# Antibody Fv against a Fic-like C-terminal domain

The binder covers mainly the last helix and tail of its target, along with a middle helix and the start of the chain. The target is the Fic-like C-terminal domain-containing protein from Gammaproteobacteria (Fic stands for filamentation induced by cAMP), possibly just one domain of it. All structures and binding effects here are computed predictions, not experimental results.

Target sequence: MLTACRTPKKSSEIQDISGIKHRETFQRNYLDYLLKEDLLARTIPEKPKSPMQRYQTTAKGQQLLQGI

Starting Fv: VH: QVQLVQSGAEVKKTGSSVKVSCKASGYDVVFLLIHWVRQAPGQALEWMGHFYPFLGEIKYNDKFKGRVTLTVDRSMSTAYMELSSLRSEDTAMYYCKTRHRSRQYWGQGTMVTVSS VL: DIVMTQSPDSLAVSLGERATINCKSSQSLYNSDIKSNLLTWYQQKPGQPPKLLIYWTSKRFSGVPDRFSGSGSGTDFTLTISSLQAEDVAVYYCQNNVNFPLTFGQGTKVEIK

Predicted structure:
């Protein structure tokens, strides 16, 4: 998930990668956590519900993957 | 604050397996992305792989292809690295490490000695 | 795999003098999303796990003294200790952080002359 989102992804693409079929479980338990911990970020933060919204691994998410 | 405490030194014969434990305290181990690194005596460090249990995200160094298995037991708050089909060149100090809240945490190391 | 080559293998420097360690990668370490070269420096003293000094070429990790600095780009990188202290006697490793596997250099041993 963090590795895949080094390139910006739609929420639906991230959900597919996660293998979690239930949308609310995915959103609440995974996506919201990653956003809260600043491991992923919205590419259009001013419009949270935009159909153009994508999610990208942050510098902090990259450091986690790198072990730094 | 996170702390990583590893299992004790191991002496193994070639062809056997070793399972090194890394007990995490101060944070739920499921939310720790734990890296495993080894160092043979007098040699450079080698990255073996990492595991992030929360996301099920796992990556292995292909050098160890098929011989390394990384797991976590949440109830024991412990990460494990198992290395199979041991060879004498697997003699090394094995470390677990993680990043948490912009800080580095390393286990104290586990010496694994492989002899025939 | 990205091969990391350090030079010299060992270095003896007088107390208070400058120590310079070079690291060369077989491929560019540049990441266009982060806009940085993803090169890390570690310090390791005998009997201890490595300690992170510098990440992303030049970013000093928290608690690392100002005498440690990193520079370079692409495939050529340098760790500089501006005024060597006794506690700086250690082996220093560079590491590729741009692509897996996260490969290390062979290390450079720094001693007091």
């Amino acid at each position: 998930m963090l590795t895949a989102c080094r390139t910006p992804k739609k929420s639906s693409e991230i959900q597919d990668i996660s293998g979690i079929k239930h949308r609310e479980t995915f959103q609440r338990n995974y996506l919201d956590y990653l956003l809260k911990e600043d491991l992923l970020a919205r590419t259009i933060p001013e419009k949270p519900k935009s159909p153009m919204q994508r999610y990208q691994t942050t510098a902090k998410g990259q450091q986690l993957l790198q072990g730094i | 604050q996170v702390q990583l405490v590893q299992s004790g030194a191991e002496v193994k014969k070639t062809g056997s397996s070793v399972k090194v434990s890394c007990k995490a305290s101060g944070y739920d181990v499921v939310f720790l992305l734990i890296h495993w690194v080894r160092q043979a005596p007098g040699q450079a460090l080698e990255w073996m792989g990492h595991f992030y249990p929360f996301l099920g995200e796992i990556k292995y160094n292909d050098k160890f292809k098929g011989r390394v298995t990384l797991t976590v037991d949440r109830s024991m708050s412990t990460a494990y690295m198992e290395l199979s089909s041991l060879r004498s060149e697997d003699t090394a100090m094995y470390y677990c490490k993680t990043r948490h809240r912009s800080r580095q945490y390393w286990g104290q190391g586990t010496m694994v000695t492989v002899s025939s | 795999d990205i091969v990391m080559t350090q030079s010299p293998d060992s270095l003896a420097v007088s107390l208070g003098e400058r120590a310079t360690i070079n690291c060369k990668s077989s491929q560019s370490l540049y990441n266009s999303d982060i806009k940085s070269n993803l090169l890390t420096w570690y310090q390791q003293k005998p009997g201890q796990p490595p300690k992170l000094l510098i990440y992303w070429t030049s970013k000093r990790f928290s608690g690392v003294p100002d005498r440690f600095s990193g520079s370079g780009s692409g495939t050529d990188f340098t760790l500089t200790i501006s005024s060597l202290q006794a506690e700086d006697v250690a082996v220093y490793y560079c590491q590729n952080n741009v692509n897996f596997p996260l490969t290390f250099g062979q290390g450079t041993k720094v001693e007091i002359k």

Binder residues carry H: (heavy chain) or L: (light chain), and target residues have no prefix. Numbering is sequential along each chain. Each round is compared with the parent, the best design so far.

Round 1. H:L33N ranks worse. The CDR-H1 leucine rests against L64 and L65 in the last helix, whereas asparagine hydrogen-bonds to their backbone. Those bonds apparently do not repay the lost nonpolar contact.

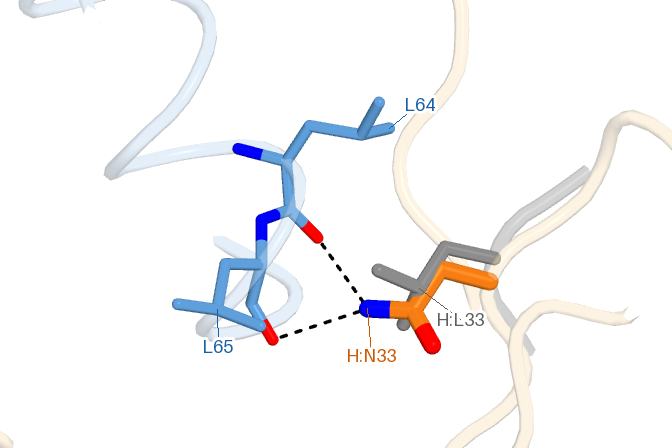
H:L33N beside L64 and L65, with the old side chain gray, the new one orange and target residues blue. The close-ups each come from a single predicted structure, whose polar contacts are dashed; the text goes by what most predictions agree on, which may be fewer bonds.

Round 2. L:Y55L comes out far behind in the prediction. The framework tyrosine lies against I68, the target's final residue, while leucine loses that contact and only grazes Q63. A broad ring probably covers the tail better than a shorter, branched side chain.

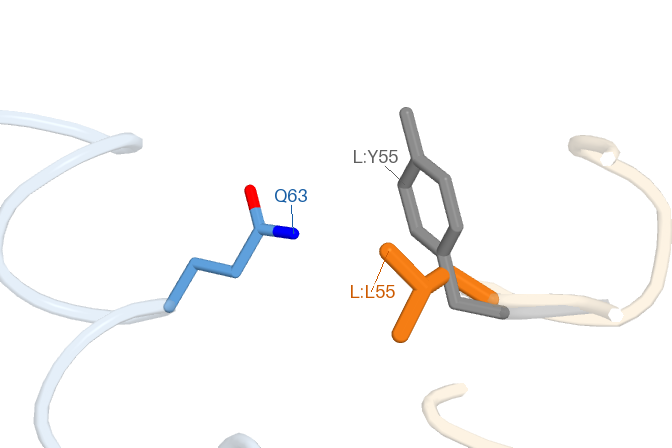
L:Y55L near Q63, with the old binder superimposed on the new pose.

Round 3. H:L33F/L:F100M ranks much lower. In the parent, H:L33 meets L64 and L65, and L:F100 in CDR-L3 also meets L65. The variant cannot be placed reliably on the target. Disturbed packing around L65 is plausible, but neither mutation can be singled out.

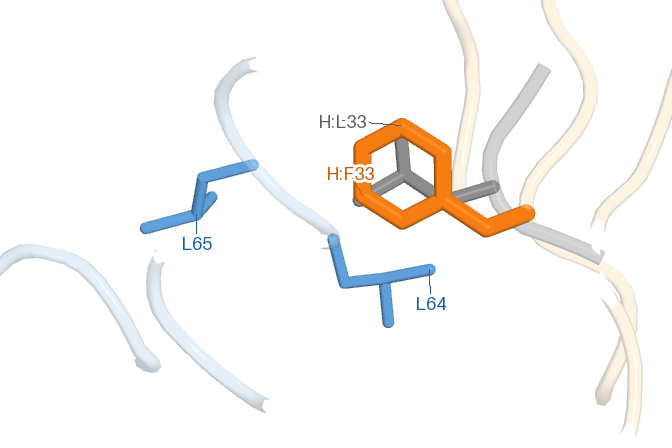
H:L33F with L64 and L65.

Round 4. L:T40W ranks far worse. The CDR-L1 threonine just brushes I68, and with tryptophan the model finds no trustworthy arrangement of the complex. There may be too little room for so large a ring.

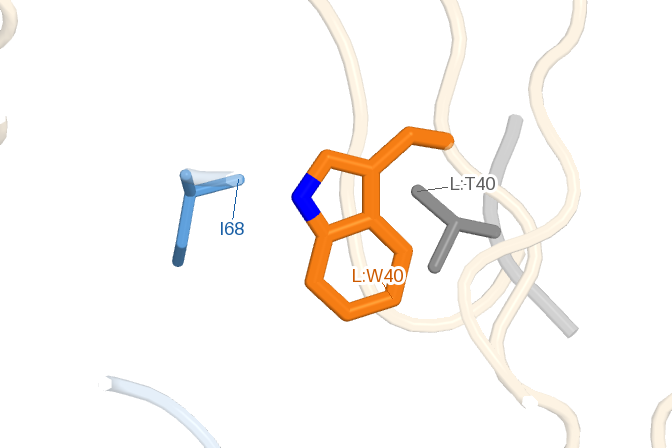
L:T40W with I68.

Round 5. H:H100R/L:F61W comes out ahead in the prediction and becomes the parent. Neither old residue holds a lasting target contact. The new CDR-H3 arginine forms a salt bridge with E37 on the middle helix, and the CDR-L2 tryptophan reaches I68. H:Y27 also gains a hydrogen bond to Y33. Pairing an acid and covering a nonpolar side chain could both help, though the credit cannot be divided.

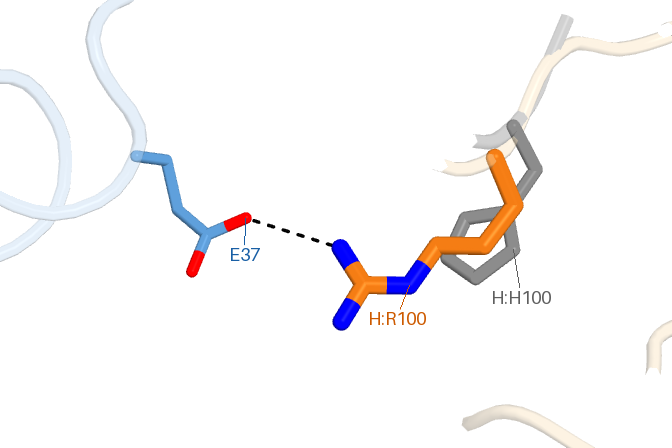
H:H100R with E37.

Round 6. L:I34Y/L:L102V ranks lower. In CDR-L1, the isoleucine's contact with Q62 gives way to tyrosine contacts with R6, Q56 and T57, including a hydrogen bond to the T57 backbone. The CDR-L3 valine touches Q66, as leucine did. Reaching new surface does not improve the design, and either mutation could be responsible.

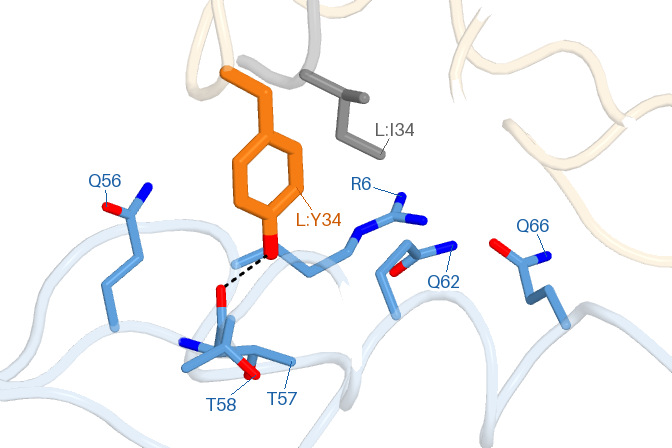
L:I34Y with R6, Q56, T57, T58, Q62 and Q66.

Round 7. L:N97V ranks better and is carried forward. The CDR-L3 asparagine touches Q66 and hydrogen-bonds to its backbone. Valine keeps the contact without that bond, and L:T40 now settles against I68. A compact nonpolar group may suit this spot because it costs less to strip of water than an amide.

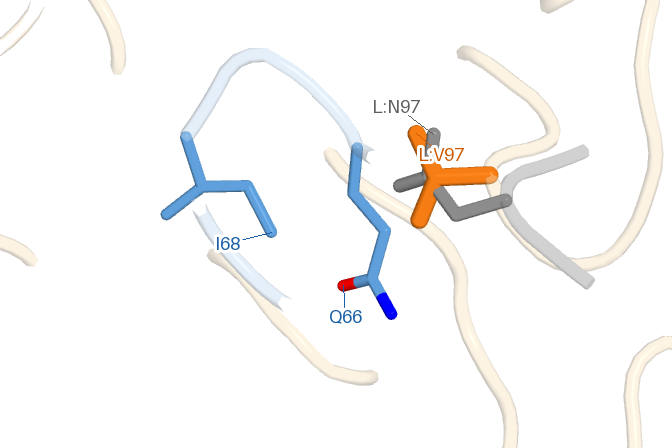
L:N97V with Q66 and I68.

Round 8. H:L55I ranks about level, so the parent stays. Both side chains at this CDR-H2 position touch M1, L2, Y30 and L34. This largely hydrophobic patch, where the start of the chain meets the middle helix, seems indifferent to the change in branching.

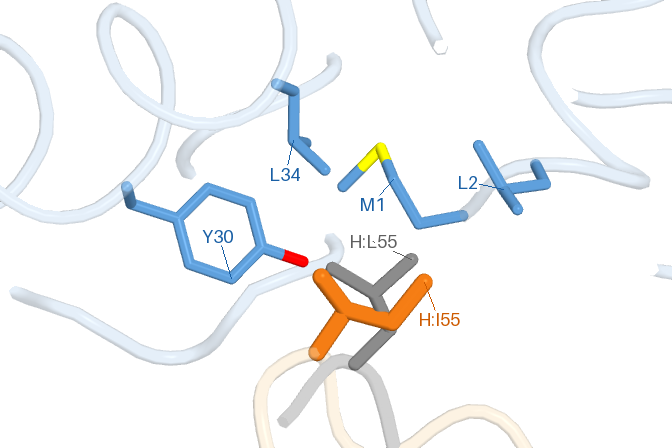
H:L55I with M1, L2, Y30 and L34.

Round 9. L:L38F leaves the ranking essentially unchanged and is not kept. The CDR-L1 leucine only skims Q66, while phenylalanine makes fuller contact. However, L:F100 loses L65 and L:I34 shifts from Q62 to A59, so gains and losses may cancel.

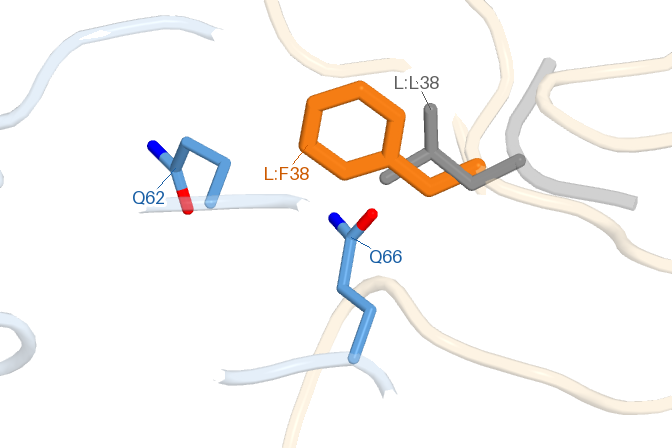
L:L38F with Q62 and Q66.

Round 10. H:F54N comes out behind in the prediction. The CDR-H2 phenylalanine sits against Y30 and Y33, which asparagine scarcely reaches. Neighboring residues gain hydrogen bonds to both tyrosines, but these evidently do not replace the contact between rings.

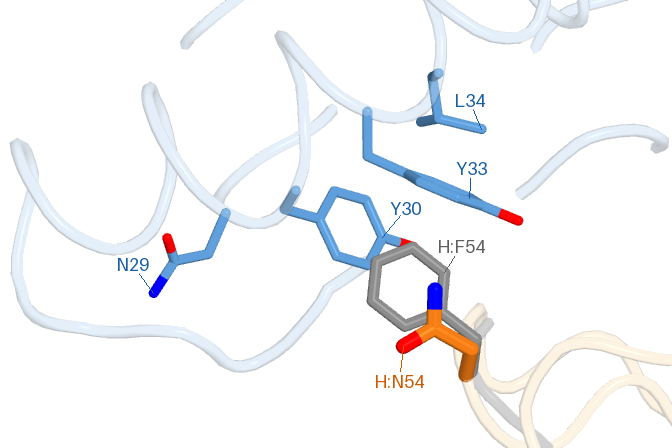
H:F54N with N29, Y30, Y33 and L34.

Round 11. With H:R99Y the design ranks much worse. The CDR-H3 arginine hydrogen-bonds to Q63 and lies along L64 and I68. Tyrosine keeps all of these, so the local contacts do not explain the drop. Lost charge or a stiffer shape may matter, and the heavy chain does lose contacts with L2, L39 and L65.

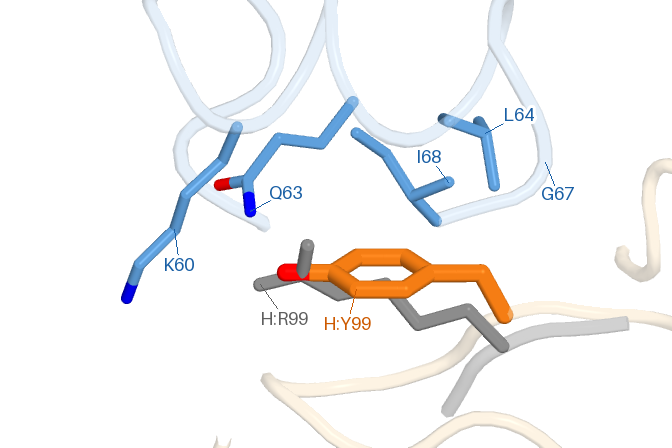
H:R99Y with K60, Q63, L64, G67 and I68.

Round 12. L:Y55R ranks far lower. Arginine touches I68, as tyrosine does, and adds a hydrogen bond to Q63, but L:W61 loses its own hold on I68. Together with round 2, this suggests that the tail prefers an aromatic ring here.

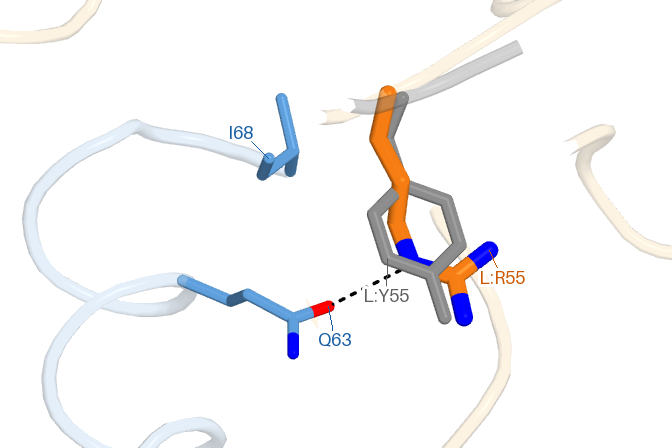
L:Y55R with Q63 and I68.

Round 13. H:R99N/H:R101Y ranks worse. Asparagine gives up Q63 and L64, touching G67 and I68 and hydrogen-bonding to the I68 backbone. Also in CDR-H3, H:R101 forms a salt bridge with E37, although it lies near the like-charged K60, and its tyrosine replacement makes no stable contact. Losing either arginine could account for the result.

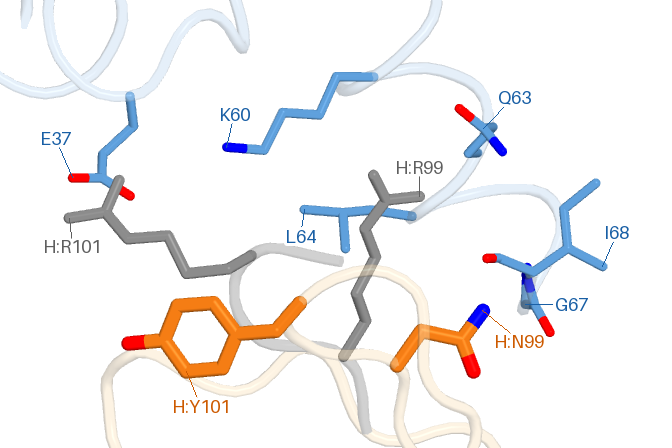
H:R99N/H:R101Y with E37, K60, Q63, L64, G67 and I68.

Round 14. L:W56S/L:W61Y falls far behind in the prediction. In CDR-L2, L:W56 covers A59 and Q63 and hydrogen-bonds to Q66, while L:W61 meets I68. Neither replacement stays in contact with the target. Uncovering the last helix and tail is the likely cost, although the share of each mutation is unknown.

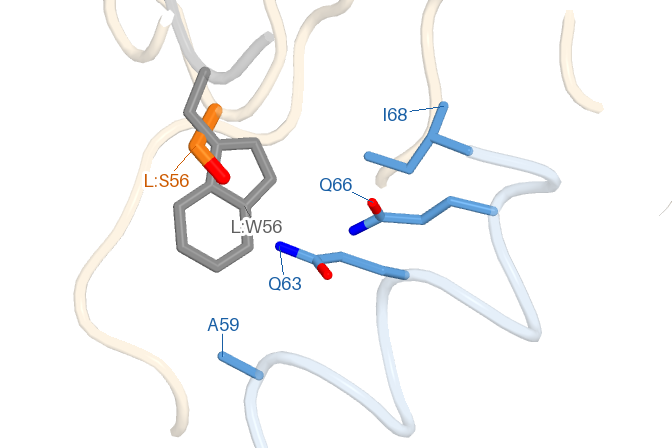
L:W56S with A59, Q63, Q66 and I68.

Round 15. H:F31K ranks higher and becomes the parent. Phenylalanine and lysine at this CDR-H1 position both lean on Y33, and nothing else shifts, so the contacts leave the gain unexplained. Lysine may offer its carbon chain to the ring while keeping its charged tip in water.

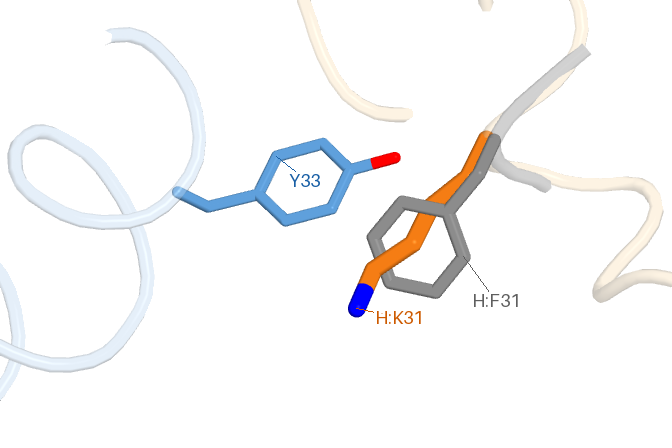
H:F31K with Y33.

Round 16. H:R99I ranks lower. Isoleucine keeps L64 and I68 and adds G67, but cannot make arginine's hydrogen bonds to Q63 and the I68 backbone. Given the tyrosine and asparagine variants, the site seems to favor arginine's combination of reach, flexibility and charge.

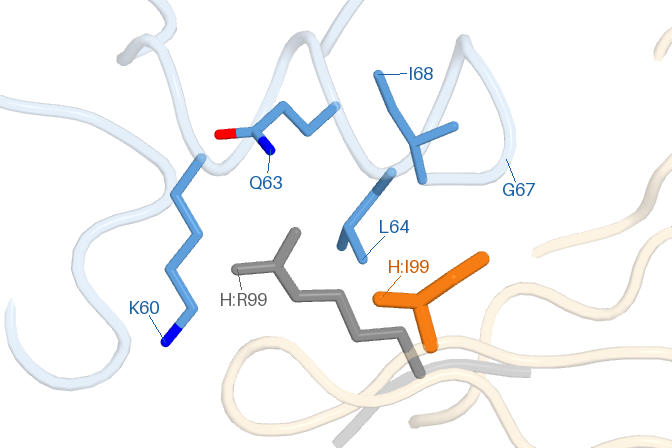
H:R99I with K60, Q63, L64, G67 and I68.

The best design overall is the one from round 15, carrying H:F31K/H:H100R/L:F61W/L:N97V. It ranks far better than the starting Fv, and its interface is predicted with confidence.

Final Fv: VH: QVQLVQSGAEVKKTGSSVKVSCKASGYDVVKLLIHWVRQAPGQALEWMGHFYPFLGEIKYNDKFKGRVTLTVDRSMSTAYMELSSLRSEDTAMYYCKTRRRSRQYWGQGTMVTVSS VL: DIVMTQSPDSLAVSLGERATINCKSSQSLYNSDIKSNLLTWYQQKPGQPPKLLIYWTSKRWSGVPDRFSGSGSGTDFTLTISSLQAEDVAVYYCQNVVNFPLTFGQGTKVEIK

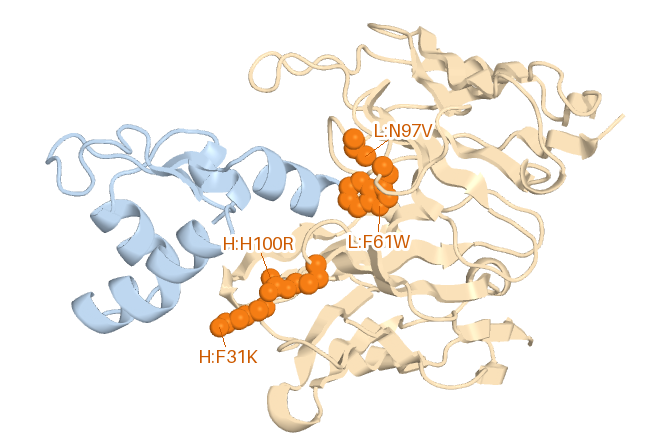
The whole final complex, with the target pale blue, the binder pale orange and side chains that differ from the start as orange spheres.

The predictions favor a binder that encloses the last helix and tail in nonpolar and aromatic side chains. These are leucine at H:33 against L64 and L65, tyrosine at L:55 against I68, and compact valine at L:97 against Q66. Tryptophans at L:56 and L:61 also appear in the favored designs, though neither is tested alone. Arginine is preferred at H:99, where it bridges Q63 and the tail.

Along the middle helix, the predictions favor phenylalanine at H:54 against Y30 and Y33, leucine or isoleucine at H:55, and lysine over phenylalanine at H:31. Positive charge near E37 looks useful, with support only from paired mutations. H:H35 and H:E57, which hydrogen-bond to the target's backbone near its two ends, remain untested.

The models disfavor tryptophan at L:40, leucine or arginine at L:55, and asparagine in place of the nonpolar residues at H:33 and H:54. Here, a new hydrogen bond is a poor predicted trade for an established hydrophobic or aromatic contact.